# Side-chain replacements in a nanobody against Csm2

The site on the bacterial CRISPR system Cms protein Csm2 posed a mixed chemical problem. Its helices presented alanines, aliphatic side chains and aromatic rings among arginines and acidic residues, so a binder had to cover nonpolar surface while accommodating charges of both signs.

Target sequence: MTMIHTIMTADESGKELVQHAERLAAALVNENVTRTKIRGIFTEVRQIEAMWRTEGRQADALRRLMMLKPKLAYQTARTPALAQLKDALSEAIDEVEKCPAERRDAAFDRFVDLFEAILAYHRARGGRD

Starting nanobody (VHH) sequence: QWQLVESGGGLVQAGGSLRLSCTASGRDYRVRFSGWYRQTAGNEREWVAFILPGGITAYADSVKGRFTISRDNAKNTVYLQMNSLKPEDTAVYYCARLATPLKTGKDTYYWGQGTPVTVSS

Here is the predicted structure of the unmutated complex.
């Protein structure tokens, strides 16, 4: 059972999410990954979230979320320092797709929380724009 | 169009409490991330706390157990309850929020004007 699986399926207090996000963000800052390098990923996540929360569009949003995985792989090929972010987000996306339909909204909320926490810690640890 | 307005700062004796508020004002405001930072003269802004859209909170080690971040979405307001204040907490406190659409330029956050907090011994 991976840390991401725990974050996505349990972790009711958010303790594991926060700790993992902090470690990931520290790694990104140490590798000089700027917010500009992850802005395209962030923009896509926000667009998927908007679609997810629109009546009748969740299936489309899930498909678009699944397509984020090859985008992450492509970005990492160009910027290897993104590898840990790619792995964490790709695993979290798999958890959203795998979970029972009645739990999928909660899983998607956890994915968004994880990504938002990583960005917040990146800023807090002096990550540059 | 829209802006963040902090309030609740002031002078307080060590051991006392203050509650800071940050209210988003403007037309169409959607908030996903909210945080508090503080700054002393000659230093960079220091992260204090954040609250995620889902309600998960996090705190800097220096304030854990003393400060609590919370929010009221109906009022578009984020709070920082500061208890057991120490002289070391003296700073200008800034609200930071990440909103849709993203702010362009050097900074992806919207910042308030800052509210001074002075903790006397």
């Amino acid at each position: 059972m991976t840390m991401i699986h725990t974050i996505m399926t349990a972790d009711e207090s958010g303790k594991e999410l926060v700790q993992h996000a902090e470690r990931l963000a520290a790694a990104l800052v140490n590798e000089n990954v700027t917010r500009t390098k992850i802005r395209g990923i962030f923009t896509e996540v926000r667009q998927i979230e908007a679609m997810w929360r629109t009546e009748g569009r969740q299936a489309d949003a899930l498909r678009r979320l699944m397509m984020l995985k090859p985008k992450l792989a492509y970005q990492t090929a160009r910027t290897p320092a993104l590898a840990q972010l790619k792995d964490a987000l790709s695993e979290a996306i798999d958890e959203v797709e795998k979970c029972p339909a009645e739990r999928r909204d909660a899983a998607f909320d956890r994915f968004v929380d994880l990504f938002e926490a990583i960005l917040a810690y990146h800023r807090a640890r002096g990550g540059r724009d | 169009q829209w802006q963040l307005v902090e309030s609740g700062g002031g002078l307080v004796q060590a051991g006392g409490s203050l509650r800071l508020s940050c209210t988003a004002s403007g037309r169409d405001y959607r908030v996903r991330f909210s945080g508090w930072y503080r700054q002393t003269a000659g230093n960079e802004r220091e992260w204090v706390a954040f609250i995620l859209p889902g309600g998960i909170t996090a705190y800097a080690d220096s304030v854990k157990g003393r400060f609590t971040i919370s929010r009221d979405n109906a009022k578009n307001t984020v709070y920082l309850q500061m208890n057991s204040l120490k002289p070391e907490d003296t700073a200008v406190y800034y609200c930071a929020r990440l909103a849709t659409p993203l702010k362009t330029g050097k900074d992806t956050y919207y910042w308030g004007q800052g509210t001074p907090v002075t903790v006397s011994s």

Every binding outcome here, like every structure, was computed rather than measured. A script chose the replacements, each made on the running best. Numbering is sequential along each chain and follows no antibody scheme.

In the starting model, binder F33, W47, F50 and L52 covered the target helix from D113 to A124, while binder I56 and A58 reached target G14 and V18, respectively. Salt bridges joined binder R32 to target E49 and binder D107 to target R123, and CDR3 hydrogen-bonded to target R46.

## R32K/A58M/K106E

The R32K/A58M/K106E mutant was predicted to bind less avidly than the running best. Binder R32 had paired with target E49, binder A58 had rested on target V18, and binder K106 had grazed target R35 and D129. The mutant could not be placed reliably, and the loss could not be assigned to any one replacement.

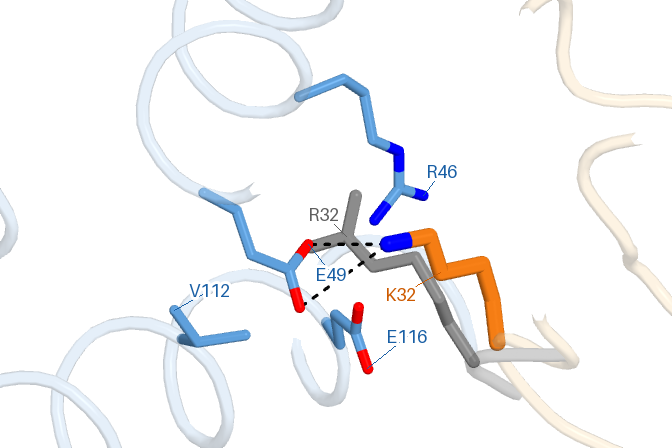
Binder R32K near target R46, E49, V112 and E116, with the old side chain gray, the new one orange and target residues blue. The close-ups each come from a single predicted structure, whose polar contacts are dashed; the text counts only contacts that most of the models share.

## A58Y

Taken on its own, A58Y appeared to disfavor binding in the prediction. The methyl group of this CDR2 alanine had sat against target V18. No dependable structure emerged for the tyrosine, but a plausible inference was that the space could not take a large ring.

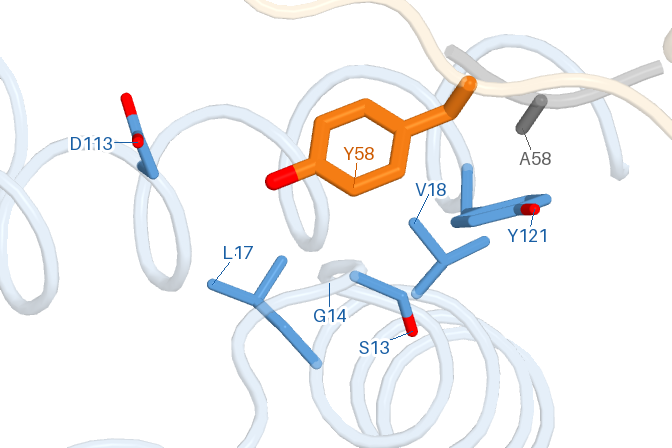
Binder A58Y near target G14, L17, V18 and Y121.

## K106H/D107W/T108Y

For K106H/D107W/T108Y, the computed binding verdict was neutral, and the set was not kept. Binder D107 gave up its salt bridge to target R123 and its backbone hydrogen bond to target D129, while the tryptophan lay against target R46. Binder positions 106 and 108 lost their marginal contacts. Aromatic rings pair well with arginine, which may have offset the lost polar bonds.

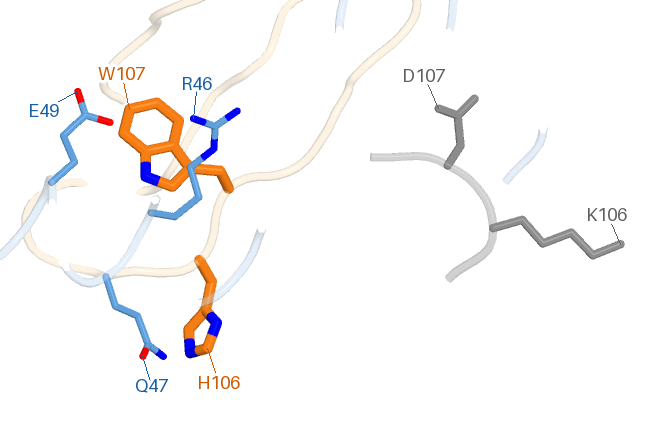
Binder D107W and K106H near target R46, Q47 and E49, with the old binder laid onto the new pose.

## I56N/T100E/L102M

Versus the running best, I56N/T100E/L102M was predicted to be the weaker binder. Binder I56 had touched target G14 and D113, binder T100 had hydrogen-bonded to target R46, and binder L102 had covered target F42 and R46. With all of these disturbed at once and no trustworthy pose, the cause remained open.

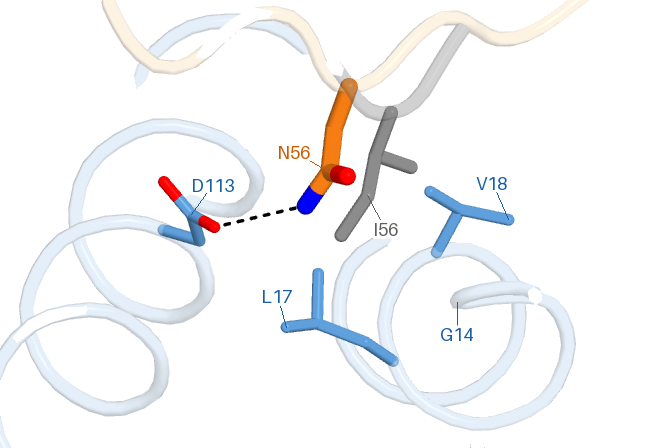
Binder I56N near target G14, L17, V18 and D113.

## T100S

The modelled interaction of the T100S mutant kept about the strength of the running best, which stayed in place. Serine did not maintain the threonine's hydrogen bond to target R46. The pose shifted, binder L98 left target F42, and binder D107 formed a salt bridge with target R46, suggesting that this arginine could change partners at little cost.

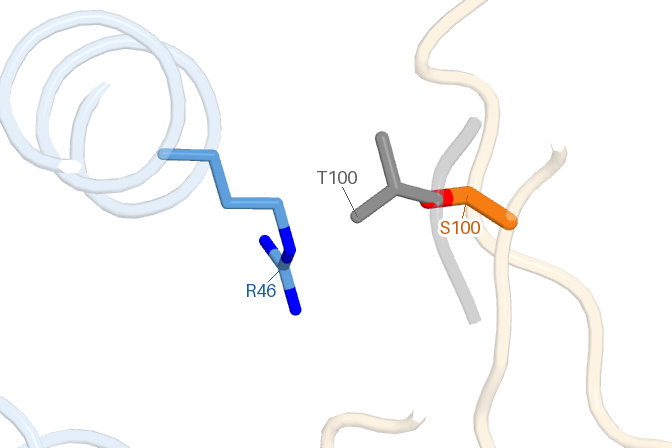
Binder T100S beside target R46.

## I56L

With I56L made, the binder was expected to bind the target better, and this mutant became the running best. Isoleucine had contacted target G14 and D113, whereas leucine lay against target G14, L17 and V18. Moving the branch point one carbon outward apparently turned the side chain from an acid toward better-matched aliphatic neighbors.

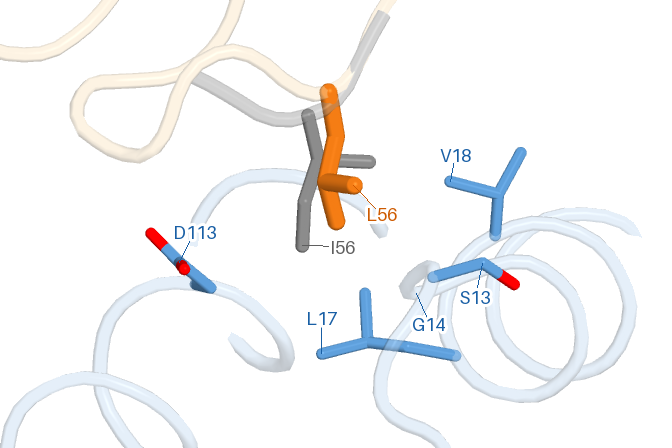
Binder I56L near target G14, L17, V18 and D113.

## L56N/A58V

The L56N/A58V mutant was predicted to bind far less avidly than the running best. Binder L56 had covered target G14, L17 and V18, with binder A58 just brushing target V18 and Y121. No reliable pose remained. A polar amide on that nonpolar patch, crowding by valine, or both could have been responsible.

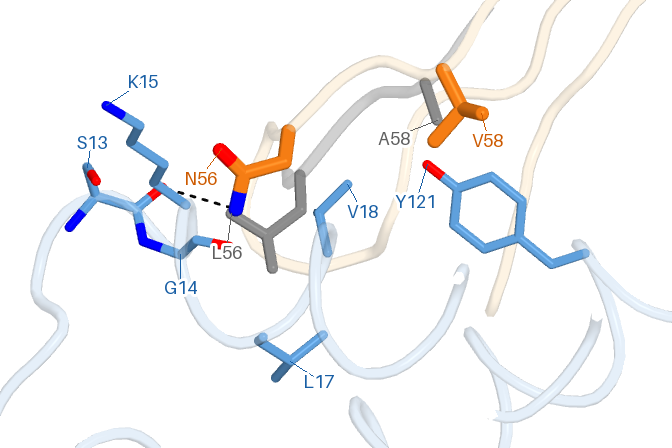
Binder L56N and A58V near target G14, L17, V18 and Y121.

## R32Y/L52K/T100Q

Taken together, R32Y/L52K/T100Q appeared to disfavor predicted binding strongly. The set removed the binder arginine that paired with target E49, put a charge where leucine had met target E116 and A117, and replaced the threonine bonded to target R46. The complex was too uncertain to show new contacts, and the effects could not be separated.

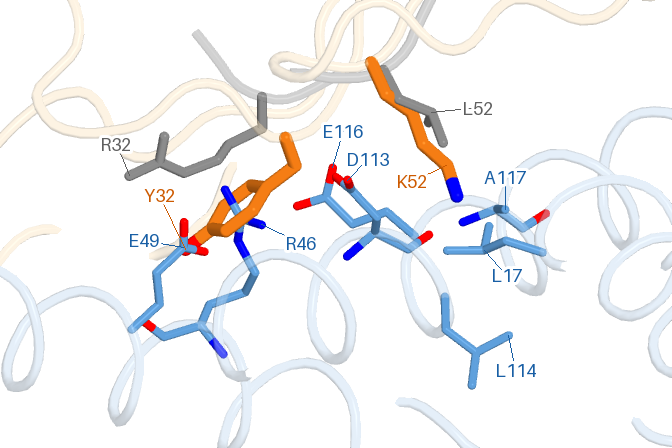
Binder R32Y and L52K near target R46, E49, E116 and A117, with the mutant laid onto the earlier design's pose.

## R32K

For R32K alone, the computed binding verdict was unfavorable. This CDR1 arginine had bridged to target E49 and lain against target R46 despite their like charges. Lysine preserved the charge but yielded no credible pose, suggesting that the reach or flat shape of the guanidinium group mattered in this background.

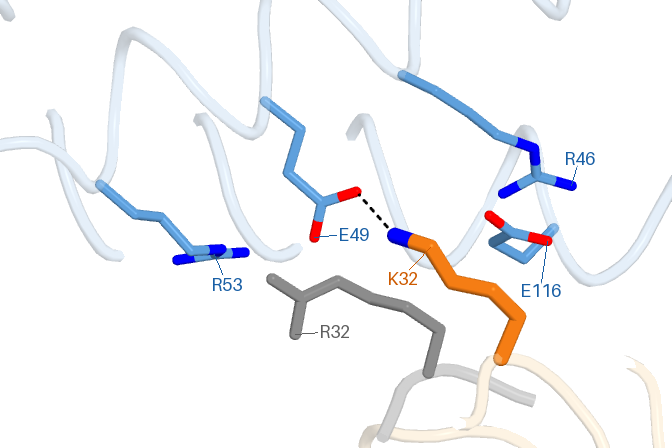
Binder R32K near target R46, E49, R53 and E116.

## P53K/L56I/T108L

Versus the running best, P53K/L56I/T108L was predicted to be the stronger binder, and all three replacements were carried forward. Binder P53 had skimmed target D113 and E116, whereas the lysine just reached target E49. The restored binder I56 met target L17 and D113, and binder position 108 had no lasting contact before or after. These small changes did not explain the gain, though leucine at 56 was evidently not required.

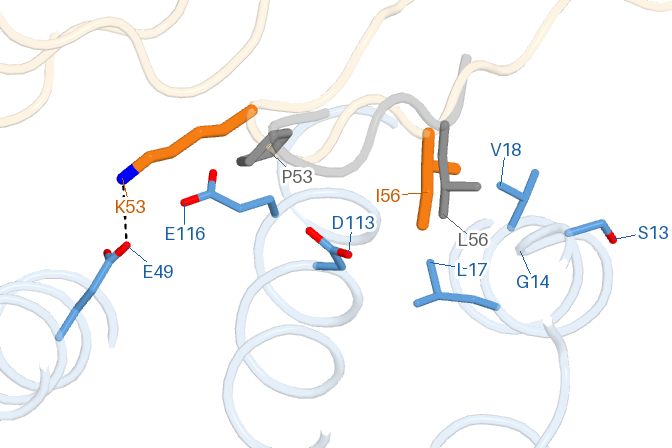
Binder L56I and P53K near target L17, E49, D113 and E116.

## F50E/D107N

The modelled interaction of the F50E/D107N mutant lost much strength against the running best. Binder F50 had covered target A120 and Y121, and binder D107 had by then paired with target R46. The mutant had no dependable pose. Burying a carboxylate on nonpolar surface and neutralizing a salt bridge were both plausible costs.

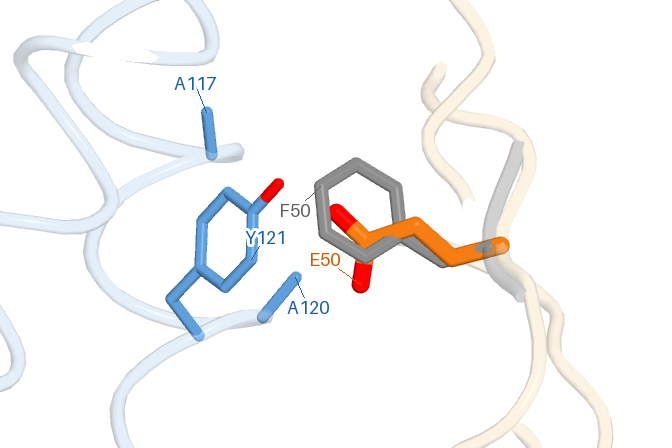
Binder F50E near target A117, A120 and Y121, with the mutant laid onto the earlier design's pose.

## L52Y

With L52Y made, the binder was expected to bind about equally well, so leucine stayed. Leucine had rested on target D113 and A117, while tyrosine touched target V18 and D113 and hydrogen-bonded to the latter. Binder R30 gained a salt bridge to target D109, but binder R30 and R32 both approached the like-charged target R53. Binder R32 also lost its packing against target R46, as did binder W47 against target Y121. Gains and losses seemed to cancel.

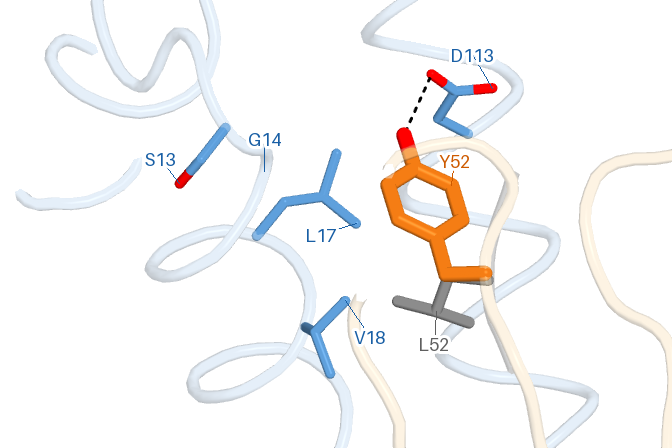
Binder L52Y near target V18 and D113, with the old binder laid onto the new pose.

## D107Y

The D107Y mutant was predicted to bind far less avidly than the running best. The CDR3 salt bridge to target R46 gave way to ring contacts with target F42 and L119, and binder R32 moved its packing from target R46 to E116. These contacts apparently could not replace the charge pair. Tryptophan had been tolerated at 107 in a different background, perhaps because it engaged target R46.

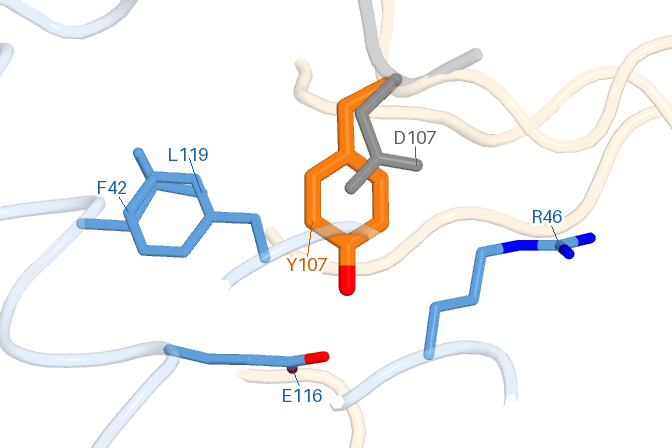
Binder D107Y near target F42, R46, E116 and L119.

## L52N

Taken on its own, L52N appeared to disfavor predicted binding sharply. Leucine had lain on target D113 and A117, and the similarly sized asparagine gave no convincing complex. Since tyrosine had been tolerated, this CDR2 position seemed to need a substantial nonpolar surface more than one exact shape.

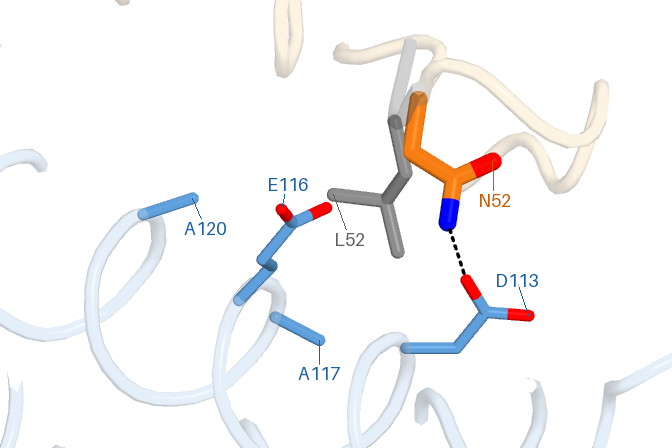
Binder L52N near target D113, E116, A117 and A120.

## F50S/Y109F

For F50S/Y109F, the computed binding verdict was strongly unfavorable. Binder F50 had covered target A120 and Y121, and binder Y109 had leaned on target R123. The mutant's placement was uncertain. Losing the whole ring at 50 seemed a likelier cause than losing the hydroxyl at 109, but neither was tested alone.

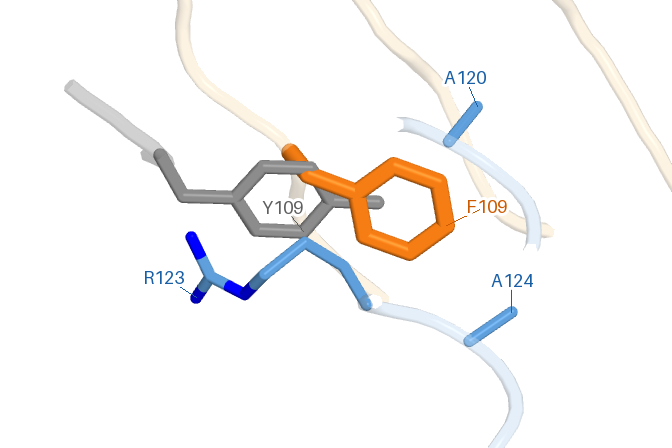
Binder Y109F near target A120, R123 and A124.

## F33L/P101S

Versus the running best, F33L/P101S was predicted to be much the stronger binder, and both replacements were kept. Binder L33 retained the phenylalanine's contacts with target E116 and A120 but not L119. Binder S101 lightly touched target F42, where proline had made no stable contact.

Binder G54 regained a backbone hydrogen bond to target D113, and binder L102 reached target R39. Meanwhile, binder R32 let go of target R46 and E49, and binder K53 came near the like-charged target R46. A smaller residue at 33 or a freer CDR3 may have improved the seating, but neither could be credited separately.

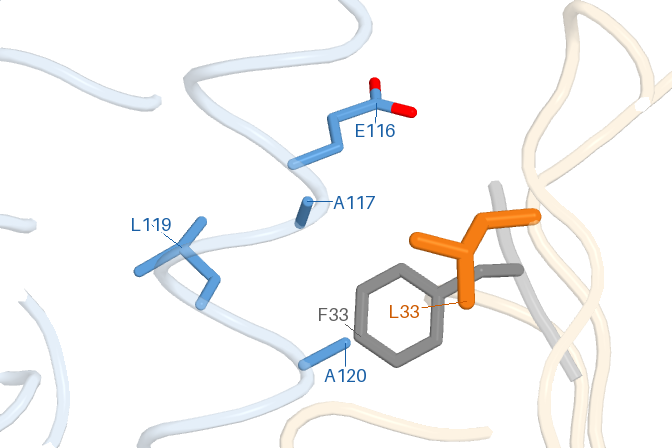
Binder F33L near target E116, A117, L119 and A120.

## S101D

The modelled interaction of the S101D mutant lost much strength against the running best. Aspartate gave up the serine's light touch on target F42 and found no steady partner. The pose shifted, separating binder L33 from target E116 and binder L52 from target D113, even as binder R32 gained salt bridges to target E49 and E116. The added charge may have displaced the loop at the expense of packing elsewhere.

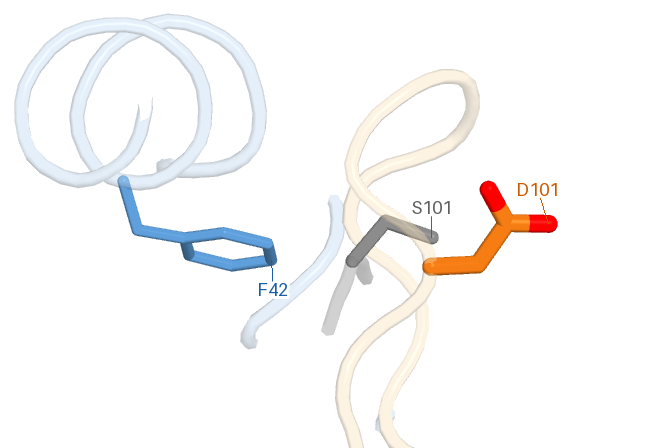
Binder S101D beside target F42.

## The overall best and what the target favored

The overall best was the F33L/P101S mutant, which differed from the start by F33L/P53K/P101S/T108L. It was predicted to bind far better than the starting design, with a confidently modelled interface.

Final sequence: QWQLVESGGGLVQAGGSLRLSCTASGRDYRVRLSGWYRQTAGNEREWVAFILKGGITAYADSVKGRFTISRDNAKNTVYLQMNSLKPEDTAVYYCARLATSLKTGKDLYYWGQGTPVTVSS

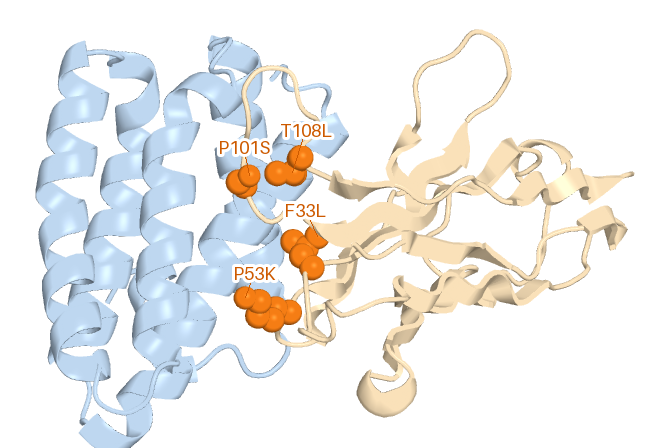
The whole final complex, with the target pale blue, the binder pale orange and the side chains that differ from the start as orange spheres.

The predictions favored nonpolar cover for the target helix from D113 to A124, supplied by binder L33, W47, F50 and L52, with tyrosine also acceptable at 52. Near target G14 and V18, they favored isoleucine or leucine at binder position 56 and a small alanine at 58.

Polar partners surrounded that core. Binder K53 paired with target E49 and binder D107 with target R123, while binder G54, A99 and T104 hydrogen-bonded to target D113, R46 and R39, respectively. Binder L102 covered target R39 and F42, and binder L108 and Y109 lay against target R123, though many of these roles were never tested singly.

The single replacements to avoid, in the backgrounds tried, were R32K, L52N, A58Y, S101D and D107Y. Polar residues at binder positions 50 and 56 also fared poorly, but were tried only in combinations. Overall, the predictions favored keeping the nonpolar core seated, and extra salt bridges did not rescue a pose that had lost part of it.